Engineer: The target is a WXG100 family type VII secretion target from Rhodococcus.

Target sequence: MSDDTRSVRALVVESHQMAEYAAFVRATADALSSGMTKVDRHIEGLLDSWRGPAATAYREGWNDFHSGAVAVAGALVRMGDLLNEAGVAYSDTDQANARPHSSLNL

Starting binder: DKAKLIKELKEEIRKLLAKLKKLSKKLYKPILEFMEDEEDDDDDDDDDSPPSRAKAKKIHEERMEIIDLLEKVVKL

The predicted pose of the binder on its target:
Amino acid sequence: MSDDTRSVRALVVESHQMAEYAAFVRATADALSSGMTKVDRHIEGLLDSWRGPAATAYREGWNDFHSGAVAVAGALVRMGDLLNEAGVAYSDTDQANARPHSSLNL
Amino acid sequence: DKAKLIKELKEEIRKLLAKLKKLSKKLYKPILEFMEDEEDDDDDDDDDSPPSRAKAKKIHEERMEIIDLLEKVVKL
């Protein structure tokens, strides 16, 4: 086993760190989505009985906040997917142990 | 490549977070005022179930928890 085996092990360590980061990012996105759903239900209940210009202004501000939070959650999901793809690719190296130099990467 | 895309997504999230923090501050005050609007609106019989200061405070706290989660992502 040579430098190729060593390089594969180094990649496995980095992919594990990416997988941890991806898991944290995904959990944050899930918590954000869940929290937004909960708050949205409470606000809808509030707005059922609330009328007037102040209620209209609040509804508009909430729509903006909700759209922004959904956009953040979507970005977090995309980021988690990218990180997880990198981590999964390297995590699978134990089944593809060291190989003779089958691909010479320049 | 993927590293570049991740960096761009982090920046997008940072910009959105700043926007959300501003909106959060704009939304806090009306919730508290809503708790007190029962007086202003009408003497209606809202006994025991006005959108109360406790309900408005709960909504504010849940929103701030969301902001705290977003800030954890930025620090990564």
């Amino acid at each position: 086993m040579s430098d190729d085996t060593r390089s594969v092990r180094a990649l496995v360590v980095e992919s594990h760190q990416m997988a941890e980061y991806a898991a944290f990012v995904r959990a944050t996105a899930d918590a954000l989505s869940s929290g937004m759903t909960k708050v949205d239900r409470h606000i809808e209940g509030l707005l059922d009985s609330w009328r007037g210009p102040a209620a209209t202004a609040y509804r508009e501000g909430w729509n903006d906040f909700h759209s922004g939070a959904v956009a953040v959650a979507g970005a977090l999901v995309r980021m988690g997917d990218l990180l997880n793809e990198a981590g999964v690719a390297y995590s699978d190296t134990d089944q593809a142990n060291a190989r003779p130099h089958s691909s010479l990467n320049l | 490549d993927k590293a570049k895309l991740i960096k761009e997504l982090k920046e997008e999230i940072r910009k959105l977070l700043a926007k959300l923090k501003k909106l959060s501050k704009k939304l806090y005050k009306p919730i508290l005022e809503f708790m007190e609007d029962e007086e202003d609106d009408d003497d209606d019989d809202d006994d025991d179930s006005p959108p109360s200061r406790a309900k408005a405070k709960k909504i504010h706290e849940e929103r701030m928890e969301i902001i705290d989660l977003l800030e954890k992502v930025v620090k990564l």

Analyst: All structures and binding effects here are computed, not measured.

Engineer: Briefly, what do L20M and L76D in the binder do to binding?

Analyst: They are predicted to improve it greatly. In the first helix, M20 touches target F65, G68 and A69, as leucine did. At the binder's end, D76 gives up leucine's contacts with target Y21 and F24. Elsewhere, binder R63 gains a hydrogen bond to target Y58, while binder F34 leaves target W50. Flexible methionine may settle better against the small glycine and alanine, but neither mutation is isolated. This candidate becomes the reference, the best design so far.

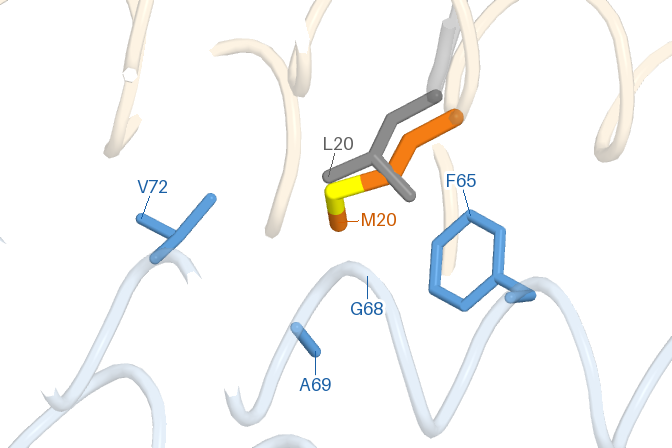
L20M beside target F65, G68, A69 and V72, with the old side chain gray, the new one orange and target residues blue. Only one of the repeated predictions is pictured each time, with dashes for its possible hydrogen bonds; the discussion ignores those that don't recur across predictions.

Engineer: Is this binder improved by K10L, I59M and K72S?

Analyst: It appears not; predicted binding is far worse. In the reference, K10 lies against target M79, I59 in the second helix meets target H42, I43 and L46, and K72 grazes target F24. The candidate has no reliable placement on the target, so its contacts cannot show which mutation is responsible. All three are dropped.

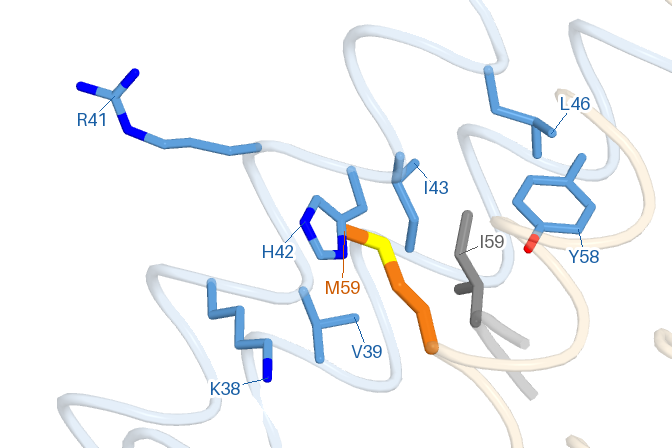
I59M near target H42, I43 and L46, with the candidate laid onto the reference's pose.

Engineer: Do R63I and L70R improve binding to the target?

Analyst: No, they make modelled binding much worse, with no dependable pose. R63 had its hydrogen bond to target Y58 and rested against target W62 and F65, while L70 touched target L32 and V72. Isoleucine cannot make that bond, and arginine brings a charge to a hydrophobic patch. Either could hurt, and the reference stays.

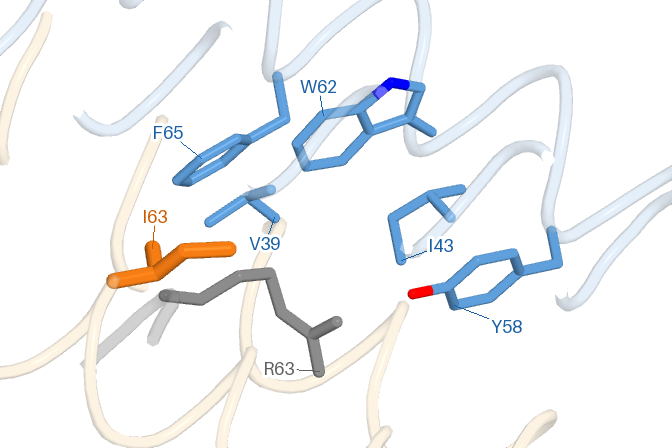
R63I with target V39, I43, Y58, W62 and F65.

Engineer: Explain what L70W alone does to binding.

Analyst: It severely impairs predicted binding, and the complex no longer takes a clear shape. Tryptophan is hydrophobic like leucine, so the likely trouble is size: the space by target L32 and V72 seems too tight for its rigid double ring. L70 is kept.

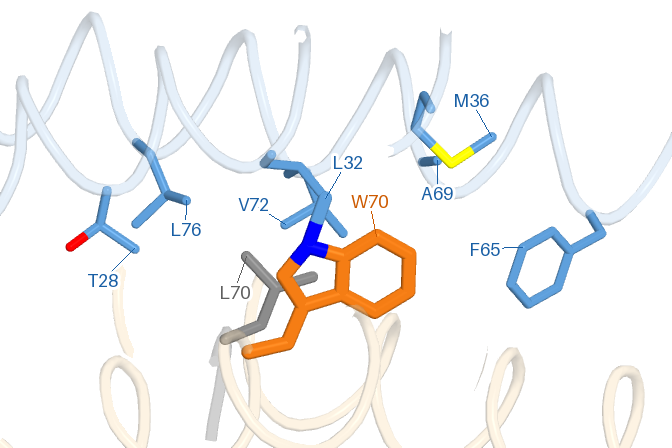
L70W among target L32, M36, F65, V72 and L76.

Engineer: Could S24A give the binder a tighter hold on the target?

Analyst: No, the computed hold stays similar. Serine and alanine both just brush target F65 from the first helix, and the lost hydroxyl apparently contributes little. The reference keeps S24.

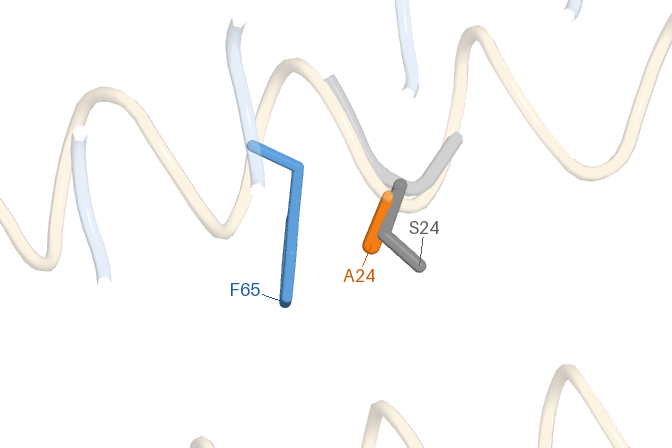
S24A next to target F65.

Engineer: Briefly, how does binding respond to K10W and L27Y?

Analyst: It is predicted to fall sharply, leaving the binder's position uncertain. K10 was against target M79, and L27 against target Y58, G61 and W62. Both replacements are bulky aromatics that may crowd the interface, though their effects cannot be separated. Neither is kept.

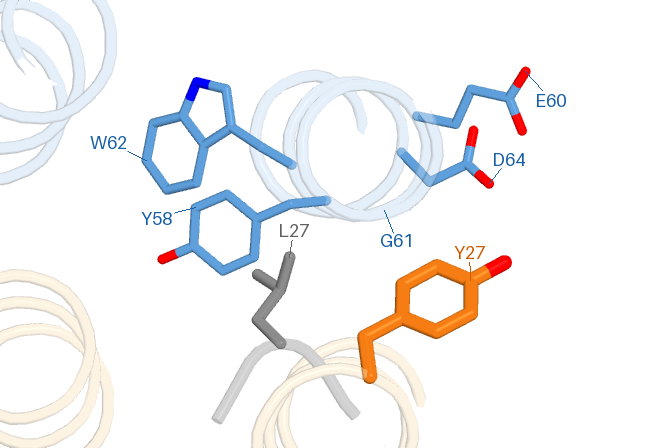
L27Y near target Y58, G61 and W62.

Engineer: Is the binder improved by I66K and L70F?

Analyst: It appears not; expected binding drops steeply, and no convincing pose emerges. I66 covered target G35 and M36, where lysine's charge would probably be poorly accommodated. Phenylalanine is another large replacement for L70 beside target L32 and V72, so it may repeat tryptophan's problem. The reference is unchanged.

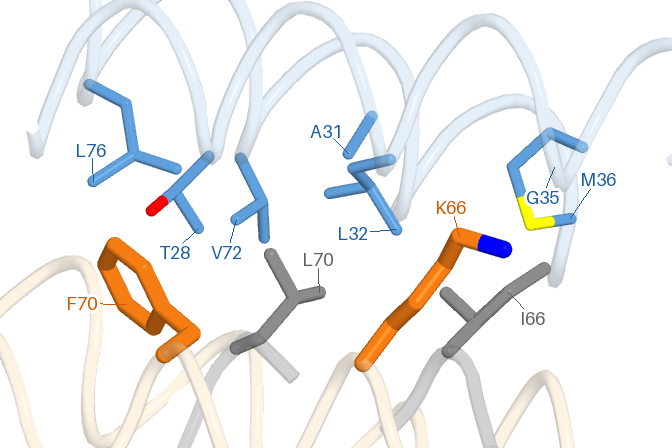
L70F and I66K with target L32, G35, M36 and V72.

Engineer: Do I13W and K55N improve binding?

Analyst: No, the prediction is far worse, without a settled binding mode. I13 fitted against target V72, A75 and L76, and K55 reached target L46. Tryptophan might overfill the first site, and the shorter asparagine might miss the second. Both are discarded.

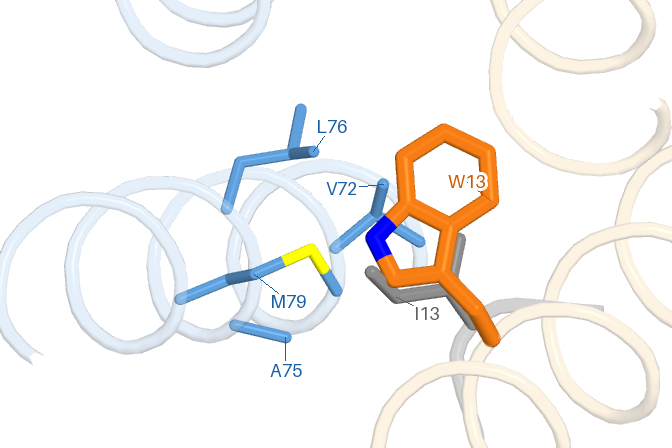
I13W facing target V72, A75, L76 and M79.

Engineer: Explain what L27M does to binding.

Analyst: It strongly enhances predicted binding. M27 has the same partners as leucine, target Y58, G61 and W62, and binder S24 now sits more firmly against target F65. Unchanged partners do not explain so large a gain. Plausibly the slim, unbranched side chain fits better over the glycine and between the aromatic rings. This is the new reference.

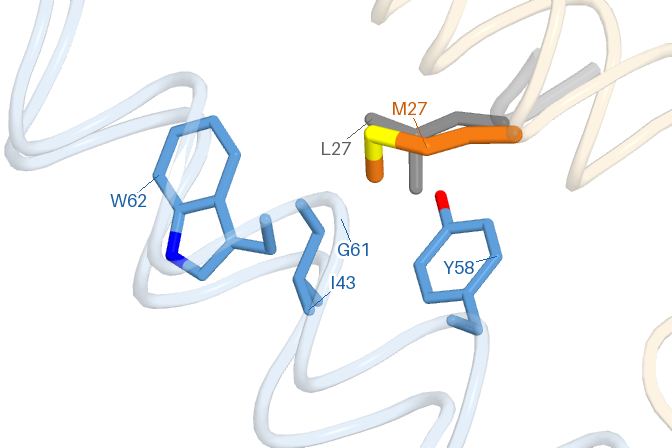
L27M with target I43, Y58, G61 and W62.

Engineer: Could L16V, E62T and R63A tighten the hold?

Analyst: No, the modelled hold is much looser. V16 keeps target V72 but trades A71 for G68. T62 loses glutamate's hydrogen bond to target H42 and only skims target V39. A63 retains target F65 but loses W62 and the bond to Y58. Binder I59 and I66 also lose target L46 and M36, respectively. Shortening three side chains probably leaves the interface underfilled, and none is carried forward.

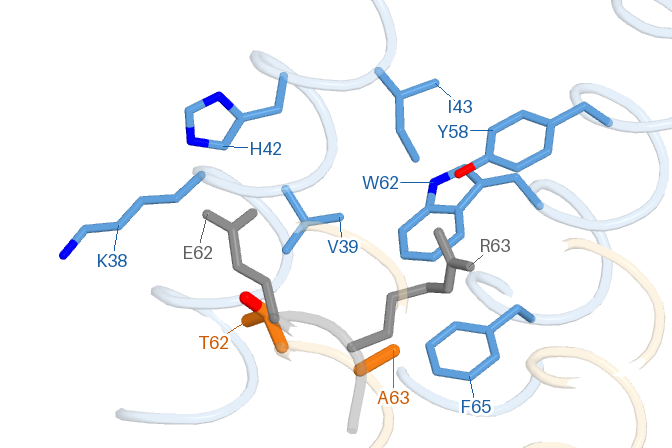
R63A and E62T near target V39, H42, Y58, W62 and F65.

Engineer: Briefly, what is the effect of I66V?

Analyst: A large loss in predicted binding. Valine still covers target G35 but no longer reaches M36, and binder V73 loses target V25. Isoleucine has just one more carbon, which appears to matter for filling this spot. I66 stays.

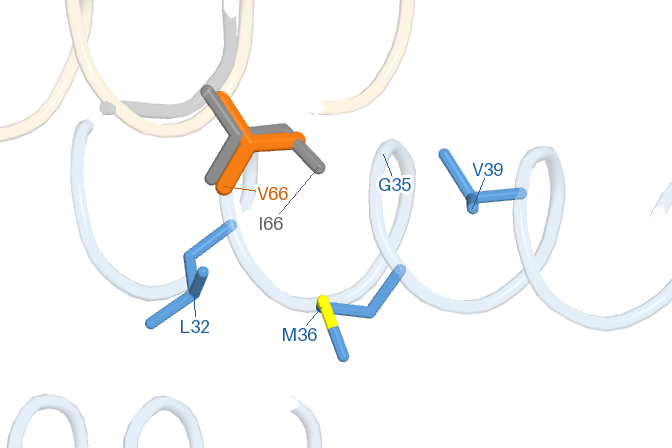
I66V beside target L32, G35, M36 and V39.

Engineer: Is the binder improved by K2L, K7E and L23A?

Analyst: It appears not; predicted binding hardly moves. L2 exchanges lysine's contact with target E85 for target M18 and L82. Position 7 has no lasting contact either way, and A23 still touches target D64 and F65. These positions look tolerant, although effects could cancel. Binder V73 loses target V25 here too, suggesting that this contact was not the main issue with I66V. The reference stands.

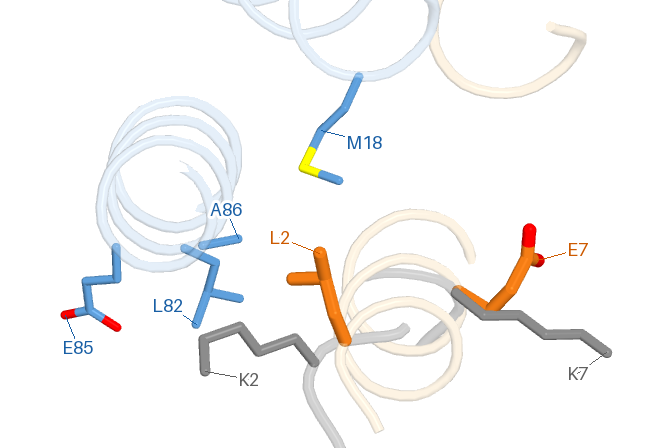
K2L and K7E with target M18, L82, E85 and A86.

Engineer: Do L16I and V74A improve binding?

Analyst: No, they make computed binding worse. I16 keeps target A71 and V72 and adds G68, while A74 loses valine's faint touch on target Y21. The contacts offer no clear explanation. Isoleucine, like the earlier valine at 16, branches close to the backbone and may fit less well than leucine, but neither comes alone. Both mutations are dropped.

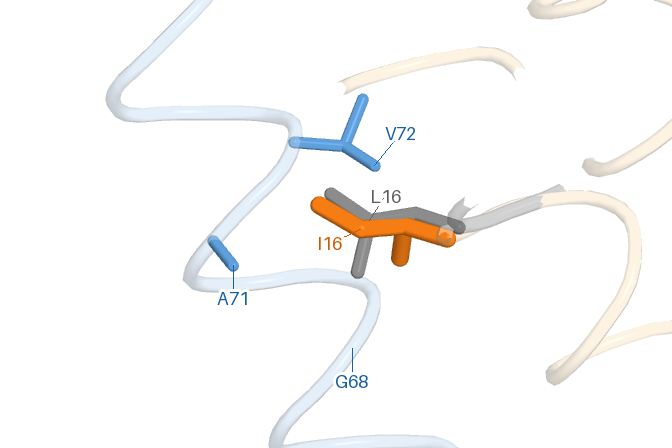
L16I against target G68, A71 and V72.

Engineer: Explain what I13H, E62D and I66A do to binding.

Analyst: They are predicted to impair it badly, and no trustworthy pose remains. Histidine puts a polar ring where I13 met target V72, A75 and L76. Aspartate shortens the side chain that bonded to target H42. Alanine trims I66 by target G35 and M36 even further than valine did. Any of them could contribute, so the reference is retained.

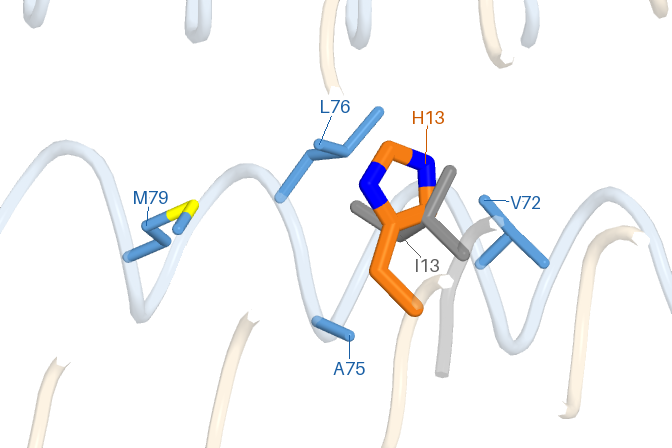
I13H near target V72, A75, L76 and M79.

Engineer: Could A3P give a tighter hold?

Analyst: No, the expected hold is about the same. Neither residue makes a stable contact with the target. Proline often disrupts helices, but is usually tolerated in the first turn, which may apply here. A3 remains.

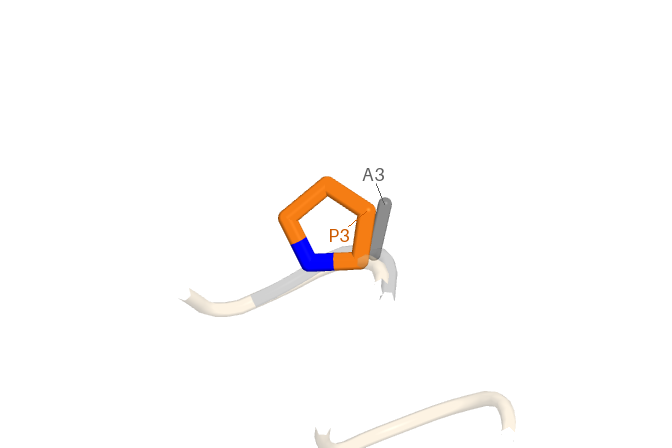
A3P, with no target residue close enough to be drawn.

Engineer: Briefly, what do I6L, P30I and R63L do to binding?

Analyst: They improve it in the prediction. L6 shifts from target L82 and L83 to M79. Proline 30 had no consistent contact in the reference, whereas I30 meets target A54, A57 and Y58, and may also steady the first helix. L63 gives up the hydrogen bond to target Y58, but keeps W62 and F65 and adds V39. Binder F34 regains target W50, though binder S24 eases off target F65. Broader hydrophobic packing is a plausible cause, with no single mutation isolated. All three enter the reference.

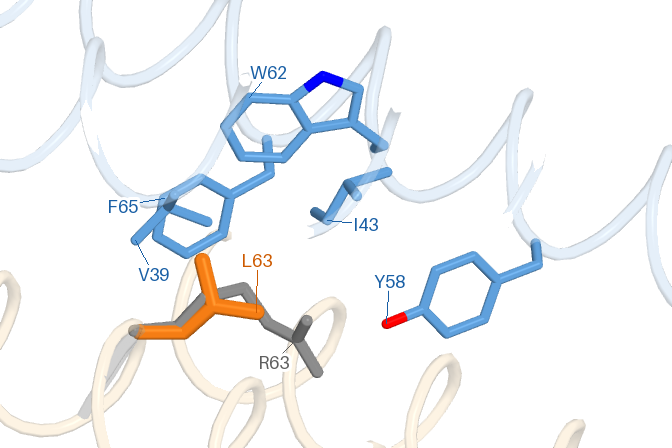
R63L among target V39, I43, Y58, W62 and F65.

Engineer: Is this binder improved by L23T and L63M?

Analyst: It appears not; modelled binding is essentially level. T23 keeps target F65 and swaps D64 for G61, while M63 preserves leucine's contacts with target V39, W62 and F65. Nearby contacts shift both ways: binder I31 gains target L46, and binder I30 loses target Y58. Neither mutation is adopted.

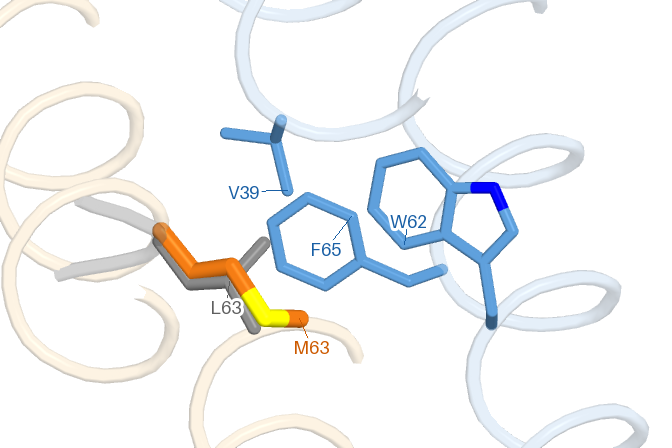
L63M with target V39, W62 and F65.

Engineer: Which design is best overall?

Analyst: The one carrying I6L, L20M, L27M, P30I, R63L and L76D. It is predicted to bind far better than the start, with a confidently modelled interface.

Final binder: DKAKLLKELKEEIRKLLAKMKKLSKKMYKIILEFMEDEEDDDDDDDDDSPPSRAKAKKIHEELMEIIDLLEKVVKD

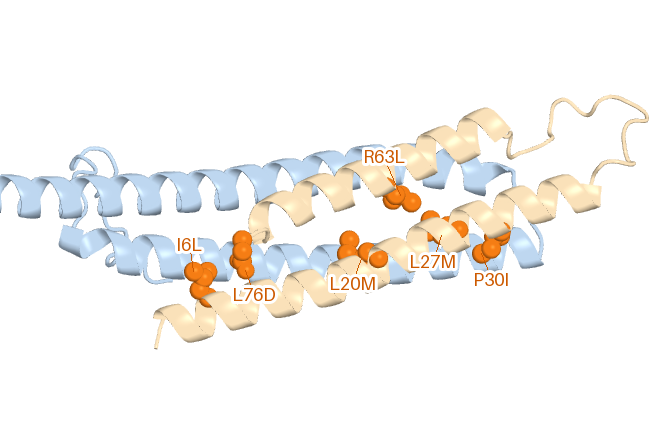
The whole final complex, with the target pale blue, the binder pale orange and side chains that differ from the start as orange spheres.

Engineer: What does this target want from a binder?

Analyst: The predictions favor two helices presenting medium-sized hydrophobic side chains. Along the first, binder L6, L9, I13 and L16 cover the target from A71 to M79. Binder M20 and M27 lie over target G68 and G61, beside aromatic rings, and methionine at 27 is the clearest single gain. Binder I30, I31 and F34 extend the contact to target W50, A54 and Y58.

On the second helix, the favored set is I59 against target H42, I43 and L46, E62 hydrogen-bonded to target H42, and leucine or methionine at 63 against target V39, W62 and F65. Binder I66 needs its full length, apparently to reach target M36, and L70 suits the space by target L32 and V72. Binder positions 2, 3, 7, 23 and 24 seem more forgiving.

The predictions argue most directly against shrinking binder position 66 or putting tryptophan at 70. Less certainly, because those mutations come in groups, they disfavor rings at 13 or 27, charges at 66 or 70, valine or isoleucine at 16, replacing K10, and shortening E62. What they favor is a close hydrophobic fit that fills each site without crowding it.